The binder, a nanobody, covers a patch of a phage tail protein where aromatic strand residues lie between an acidic loop and a partly hydrophobic helix. All structures and binding outcomes here are predicted; none is measured.

Target sequence: MFAAKSTCGFYDPSFQQCIPDDAVEITADEHMVLLEGQGKGKLISWGDDGYPFLTEMPAPSPEQLATVERAWRDSRLSATDSVVARHRDEQEEALGTTLTSEQYVELQTYRRTLRNWPEAGGFPLSEHRPPAPTWLSTLPQ

Starting binder: QVQLQESGGGLVQAGGSLRLSCAASGSISSNYRMTWYRQAPGKQREWVATMPVPGSPRYASSVEGRFTLSRDNAKNTVYLQMNSLKPEDTAVYYCNLVYLMEQYWGQGTQVTVSS

Predicted structure:
């Protein structure tokens, strides 16, 4: 198995006739480790000696983190839209509601906190995401 | 975790010899590539030589014929034998190891060649 810095590519001489002049030999196991690292979000980098190795992806910028956190927030609002709609329909039908009045207030407080997430002091750090009500994951369909 | 220790640097007169060592410790097998780099004051880091696995040692043109790599797998150590030293070989020499495709660096050892 060969690796070439000039093309950032890997070559098997059993199947390929045109291998770059700068190619260096690596083992099949080394190639597999490189591909596995790439699949785990690492980068393949190339040394001055022409040999490949793994490096970490650069840390995301604050703007990239903000984009991710706004998408997360929108996803959480979307996921709870049906719960709000069901509660309102049940109130109008006067047949009893799946949520208690306290649970509904807690849900609306959570959704308000989500809407304001981009203005919170912990934004855009995911460890400071607004916590969901614990009962939300246990609701019947 | 892998740690590297360079040794064997010092002061030598032009035409003399030194032998550098880079010893790897920690959770490591003999399946690693080890590379020497050097950096003179005010210059960019320069590749010197690579001991690959698999394959034969490779050298920068500036040191080929004068420097020789060798390996002791029992000690996880690579040696750089530096012969016919010149003042332009004066630099801090750094050991770089790649194990499981991850890089590790030593702290560096000073080599000074006086005229």

Numbering runs sequentially along each chain, without an antibody scheme. At the start, binder Arg33, Thr50 and Pro52 gather around target Tyr51, while binder Trp47 rests against target Asp48 and Asp49. Each variant mutates the incumbent, the best binder so far.

## Variant 1

Together, p.Arg33Ser in CDR1 and p.Pro52Glu in CDR2 come out far behind in the prediction. Both original residues lie against target Tyr51, and the arginine also hydrogen-bonds to the backbone of target Pro52. The variant has no reliable pose, and the two effects cannot be separated.

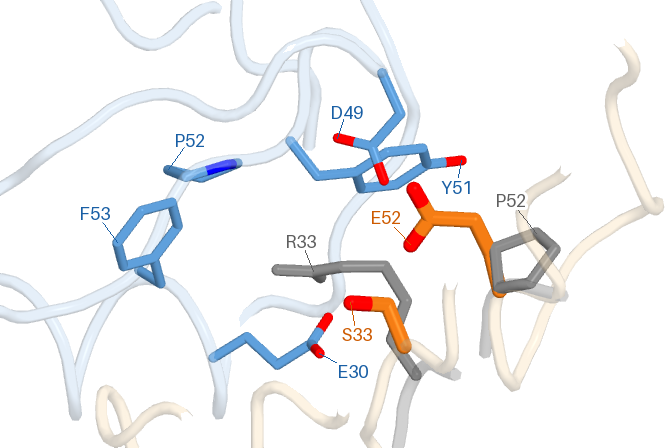
Mutations p.Arg33Ser and p.Pro52Glu are overlaid on the earlier pose, with old side chains gray, new ones orange and target residues, including Tyr51 and Pro52, blue. Only one of the repeated predictions is pictured each time, with dashes for its possible hydrogen bonds; a bond that most other predictions lack is treated as absent in the text.

## Variant 2

The CDR2 mutation p.Thr50Leu falls behind in the prediction. The threonine touches target Tyr51 and hydrogen-bonds to target Asp49. Leucine has no hydroxyl to offer that carboxylate, which may explain why no dependable pose emerges.

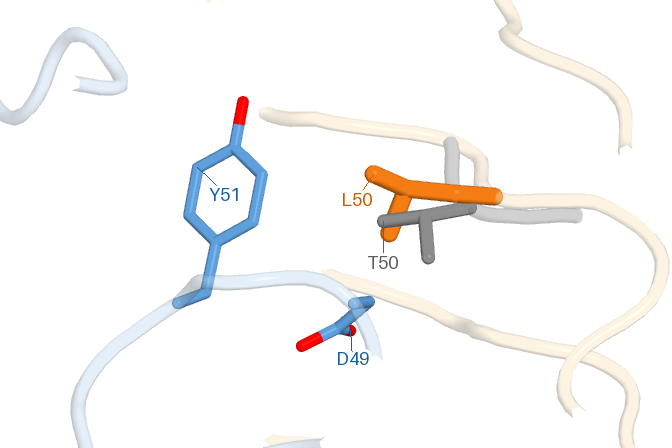
Mutation p.Thr50Leu is shown beside target Asp49 and Tyr51.

## Variant 3

Pairing p.Pro54Asp in CDR2 with p.Glu102Val in CDR3 leaves the prediction about level, so the incumbent stays. Proline's contact with target Glu25, Ile26 and Thr27 dwindles to a graze of Thr27, and the glutamate's salt bridge to target Lys42 disappears. Binder Arg33 and Val53 both reach target Glu30, perhaps compensating.

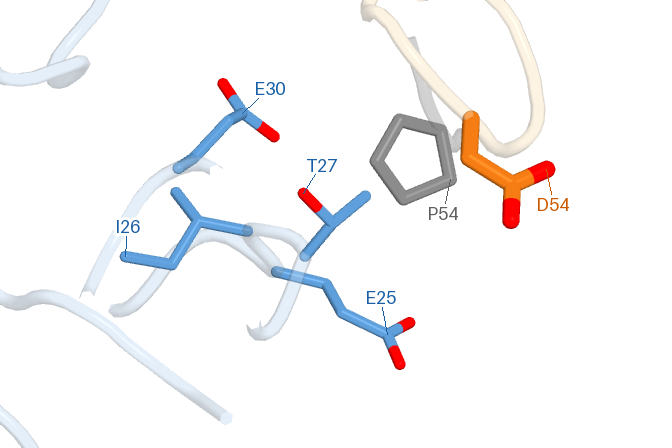
Mutation p.Pro54Asp appears with target Glu25, Ile26, Thr27 and Glu30.

## Variant 4

With p.Arg33Met, the design lands far behind in the prediction. It cannot be placed with confidence. Methionine could in principle lie along target Tyr51 as arginine does, so the missing positive charge and hydrogen-bond donors are the likelier problem.

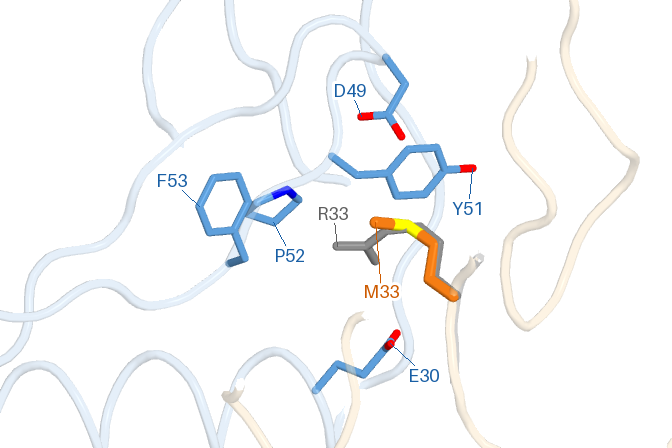
Mutation p.Arg33Met is overlaid on the earlier pose near target Glu30, Asp49 and Tyr51.

## Variant 5

The prediction puts p.Met101Glu, in CDR3, behind the incumbent. Methionine nestles among target Glu30, Val33, Leu34, Phe53 and Leu54, with a backbone-to-backbone hydrogen bond to the last. Glutamate yields no trustworthy pose, plausibly because a mostly hydrophobic site edged by an acid disfavors negative charge.

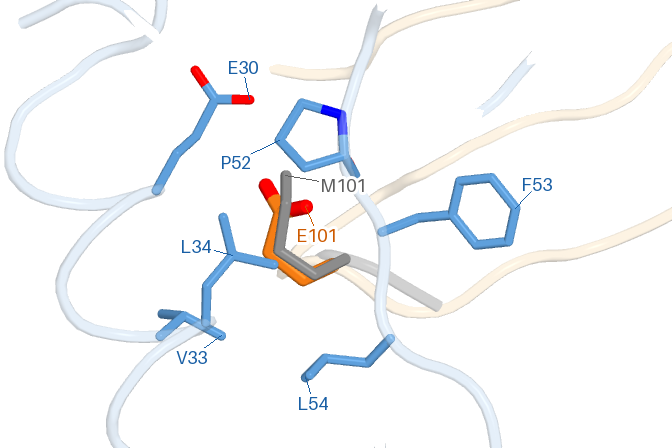
Mutation p.Met101Glu is drawn among target Glu30, Val33, Leu34, Phe53 and Leu54.

## Variant 6

In CDR2, p.Pro54Ala comes out ahead in the prediction and is carried forward. Alanine gives up proline's packing along target Glu25 to Thr27, only brushing Thr27. Meanwhile, target Glu30 gains a salt bridge from binder Arg33 and contact with binder Val53. Removing the rigid ring may let the loop settle toward the helix.

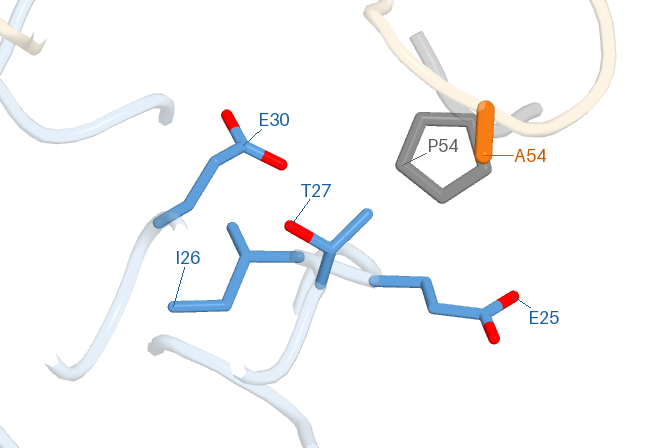
Mutation p.Pro54Ala is shown with target Glu25, Ile26, Thr27 and Glu30.

## Variant 7

The CDR2 mutation p.Pro52Tyr trails far behind in the prediction. Proline sits against target Tyr51, whereas tyrosine leaves the pose uncertain. The larger ring may be hard to accommodate in this incumbent's arrangement.

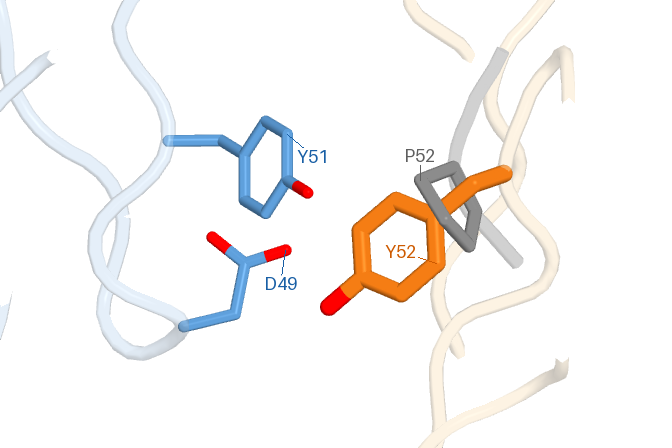
Mutation p.Pro52Tyr appears beside target Asp49 and Tyr51.

## Variant 8

Also in CDR2, p.Val53Ile finishes roughly even in the prediction and is not kept. Isoleucine retains valine's contact with target Glu30 and adds target Thr27. Binder Ala54 and Arg58 pick up target Glu25 and Val24, respectively, but the extra packing brings no evident benefit.

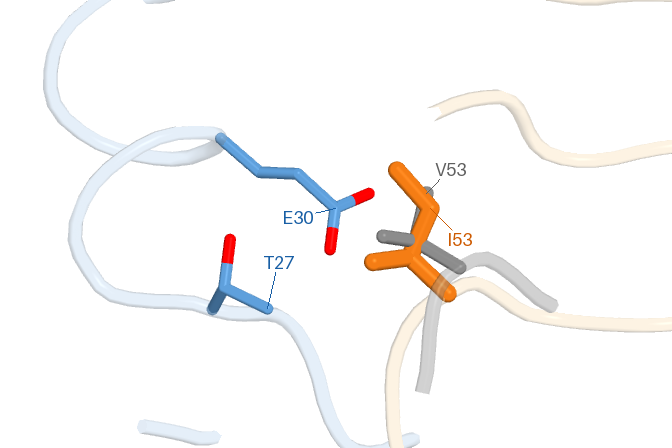
Mutation p.Val53Ile is drawn with target Thr27 and Glu30.

## Variant 9

Combining p.Arg33Phe with p.Arg58Phe in CDR2 drops the design far behind in the prediction. Both arginines touch target Tyr51, and binder Arg33 also bonds to target Glu30 and the backbone of target Pro52. No credible pose remains. Losing those polar bonds fits the earlier Arg33 results, although the second mutation may contribute.

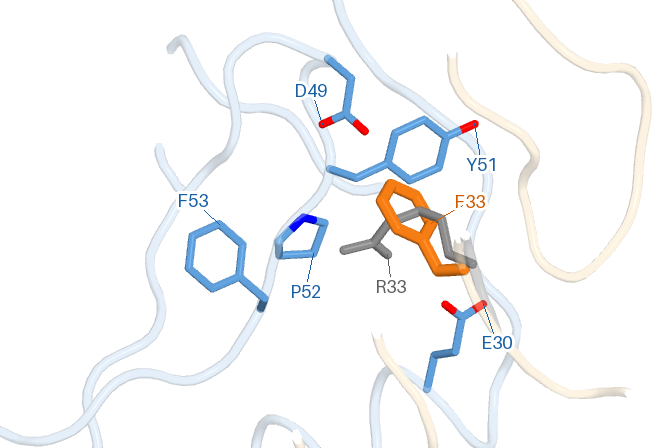
Mutation p.Arg33Phe is overlaid on the earlier pose near target Glu30, Tyr51 and Pro52.

## Variant 10

The CDR1 mutation p.Thr35Ala moves ahead in the prediction and joins the incumbent. Threonine's hydrogen bond to target Asp49 gives way to a faint contact, and binder Val98 loosens from target Phe53. These losses do not explain the gain.

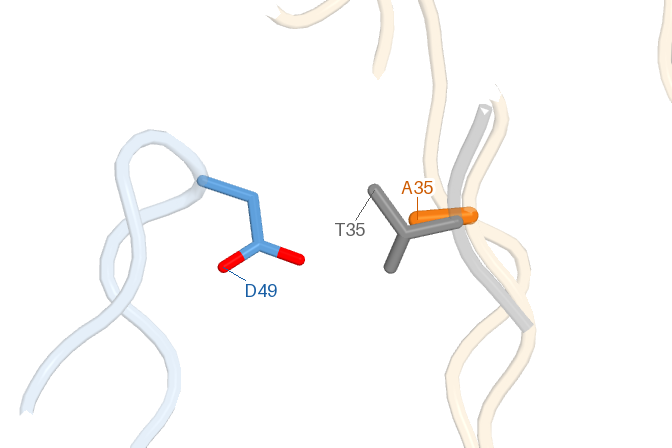
Mutation p.Thr35Ala is shown next to target Asp49.

## Variant 11

With p.Arg58Trp, the binder comes out behind in the prediction. Tryptophan keeps arginine's contacts with target Val24 and Tyr51 and adds a hydrogen bond to the backbone of target Asp49. Binder Arg33 abandons target Glu30 and Pro52 for Asp49, and binder Thr50 leaves target Tyr51. The bulky ring may fit poorly, but the contacts show no clear cause.

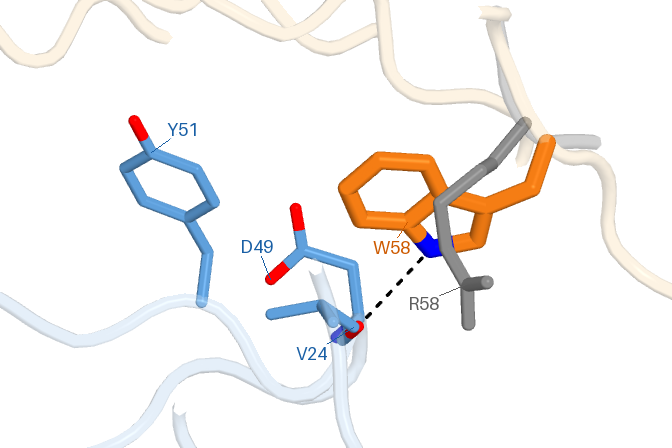
Mutation p.Arg58Trp appears with target Val24, Asp49 and Tyr51.

## Variant 12

In CDR3, p.Val98Ala ends up far behind in the prediction. Valine only skims target Phe53, and alanine makes no lasting contact. Binder Leu100 gains target Val33 and Leu34, while binder Arg33, Thr50 and Val53 each lose an interaction. This suggests that the valine helps position the surrounding loops.

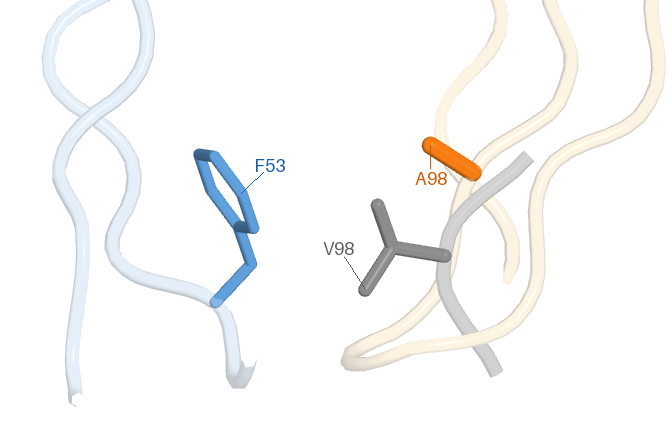
Mutation p.Val98Ala is drawn beside target Phe53.

## Variant 13

The prediction places the CDR2 pair p.Pro52Ile and p.Arg58Tyr far behind. Both positions had rested on target Tyr51; now isoleucine hardly reaches it, and tyrosine retains only target Val24. Binder Thr50 also loses that ring, and binder Arg33 switches to target Asp49. This variant alone cannot apportion the damage.

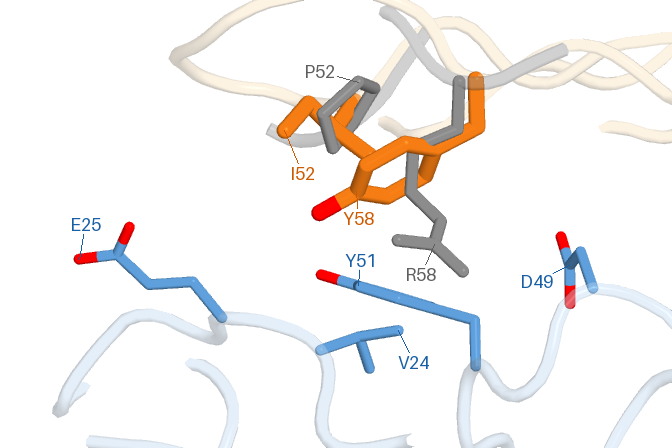
Mutations p.Arg58Tyr and p.Pro52Ile are shown with target Val24, Glu25, Asp49 and Tyr51.

## Variant 14

Together, p.Pro52Leu and p.Glu102Asp fall far behind in the prediction. Leucine still meets target Tyr51, and aspartate preserves the salt bridge to target Lys42. Binder Thr50 and Val53 lose packing while other residues gain some, so the contacts leave the size of the drop unexplained.

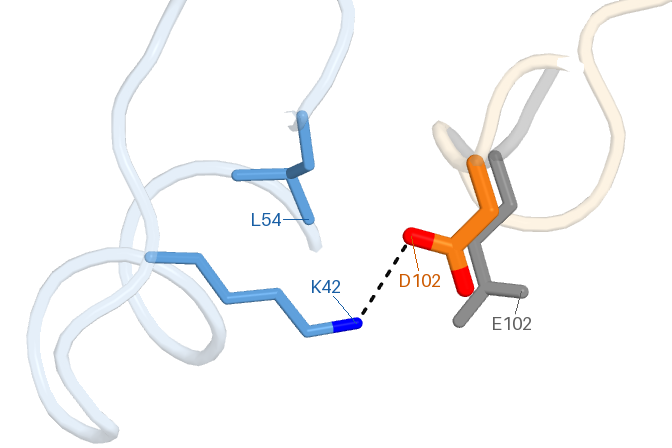
Mutation p.Glu102Asp appears near target Lys42 and Leu54.

## Variant 15

On its own, p.Arg58Tyr comes out about level in the prediction, and arginine stays. Tyrosine keeps target Val24 and trades target Tyr51 for packing and a backbone hydrogen bond at target Asp49. Binder Arg33 and Thr50 rearrange as in variants 11 and 13, so that shift need not be costly. The setback in variant 13 therefore points to isoleucine, alone or in combination.

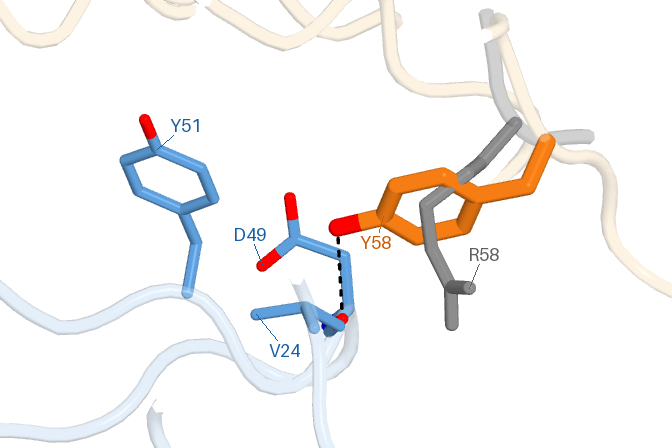
Mutation p.Arg58Tyr is drawn with target Val24, Asp49 and Tyr51.

## Variant 16

The prediction is essentially unchanged by p.Val53Thr, which is not adopted. Valine's packing against target Thr27 and Glu30 becomes a hydrogen bond to Glu30, apparently an even exchange between similarly sized side chains.

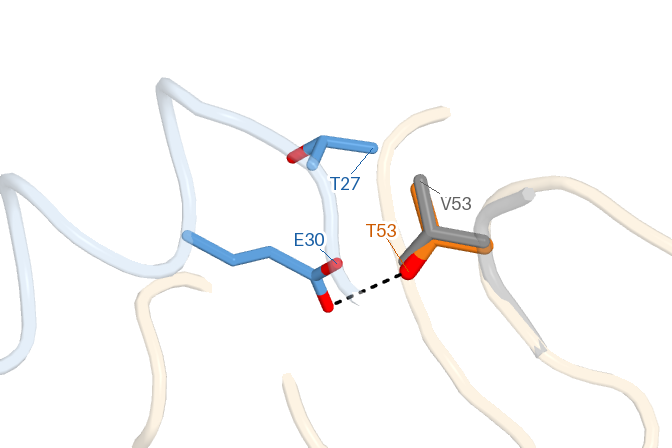
Mutation p.Val53Thr is shown beside target Thr27 and Glu30.

## Variant 17

The pair p.Pro52Tyr and p.Met101Ala comes out ahead in the prediction, and both are kept. The pose shifts. Where proline touched only target Tyr51, tyrosine also reaches target Val24 and Asp49, hydrogen-bonding to the latter's backbone. Alanine loses target Phe53 but holds target Val33, Leu34 and Leu54, and its backbone bonds to target Glu30 as well as Leu54.

Binder Arg33 moves its salt bridge to target Asp49, binder Tyr37 hydrogen-bonds to target Asp48, and binder Asn31 meets target Thr27. The smaller Ala101 may permit a pose that accommodates the tyrosine, but the binder has also acquired Ala35 since variant 7, so no single mutation earns the credit.

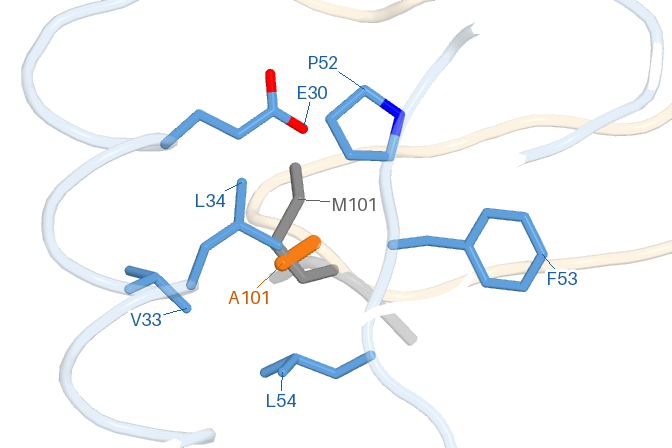
Mutation p.Met101Ala appears among target Glu30, Val33, Leu34, Phe53 and Leu54.

## Variant 18

In CDR3, p.Ala101Trp leaves the design far behind in the prediction. Tryptophan still touches target Val33 and Leu54 but loses target Leu34 and the backbone hydrogen bonds. Binder Asn31 and Tyr37 lose their new contacts too. The ring is probably too large to let the backbone approach.

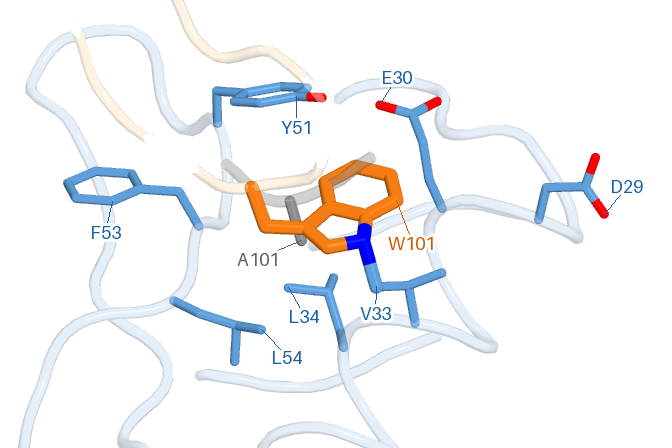
Mutation p.Ala101Trp is drawn among target Glu30, Val33, Leu34 and Leu54.

## What the predictions favor

The best design is variant 17, carrying p.Thr35Ala, p.Pro52Tyr, p.Pro54Ala and p.Met101Ala. It comes out far ahead of the start in the prediction, with a confidently modelled interface.

Final binder: QVQLQESGGGLVQAGGSLRLSCAASGSISSNYRMAWYRQAPGKQREWVATMYVAGSPRYASSVEGRFTLSRDNAKNTVYLQMNSLKPEDTAVYYCNLVYLAEQYWGQGTQVTVSS

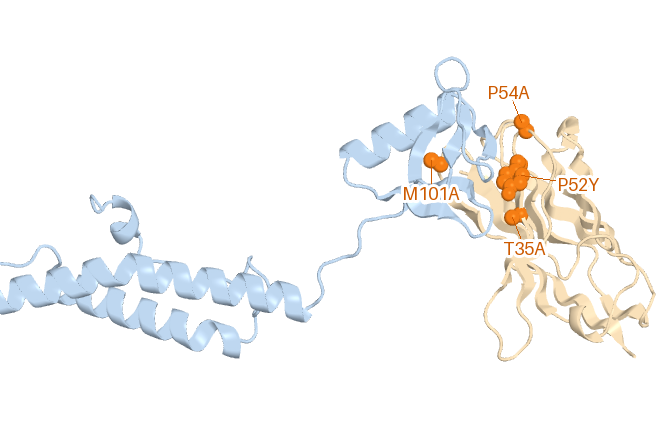
The final complex shows the target in pale blue and the binder in pale orange, with side chains that differ from the start as orange spheres.

The predictions favor hydrogen-bond donors facing target Asp48 and Asp49, with close packing around target Tyr51. Binder Arg33, Tyr37, Trp47, Thr50 and Tyr52 supply these, although Tyr37 and Trp47 are never varied. Tyr52 is favored only in the design that also has Ala35 and Ala101, so these are best carried together. In the binder's CDR3, Val98 and Gln103 cover target Phe53, and position 101 suits a nonpolar side chain that lets its backbone pair with target Leu54.

Elsewhere on the binder, alanine is favored at 35 and 54, position 53 accepts valine, isoleucine or threonine, and 58 accepts arginine or tyrosine. The predictions argue against replacing Arg33, shrinking Val98, or placing leucine at 50, tryptophan at 58, or glutamate or tryptophan at 101. Glutamate, isoleucine and leucine at 52 also look risky, though each appears only alongside another mutation.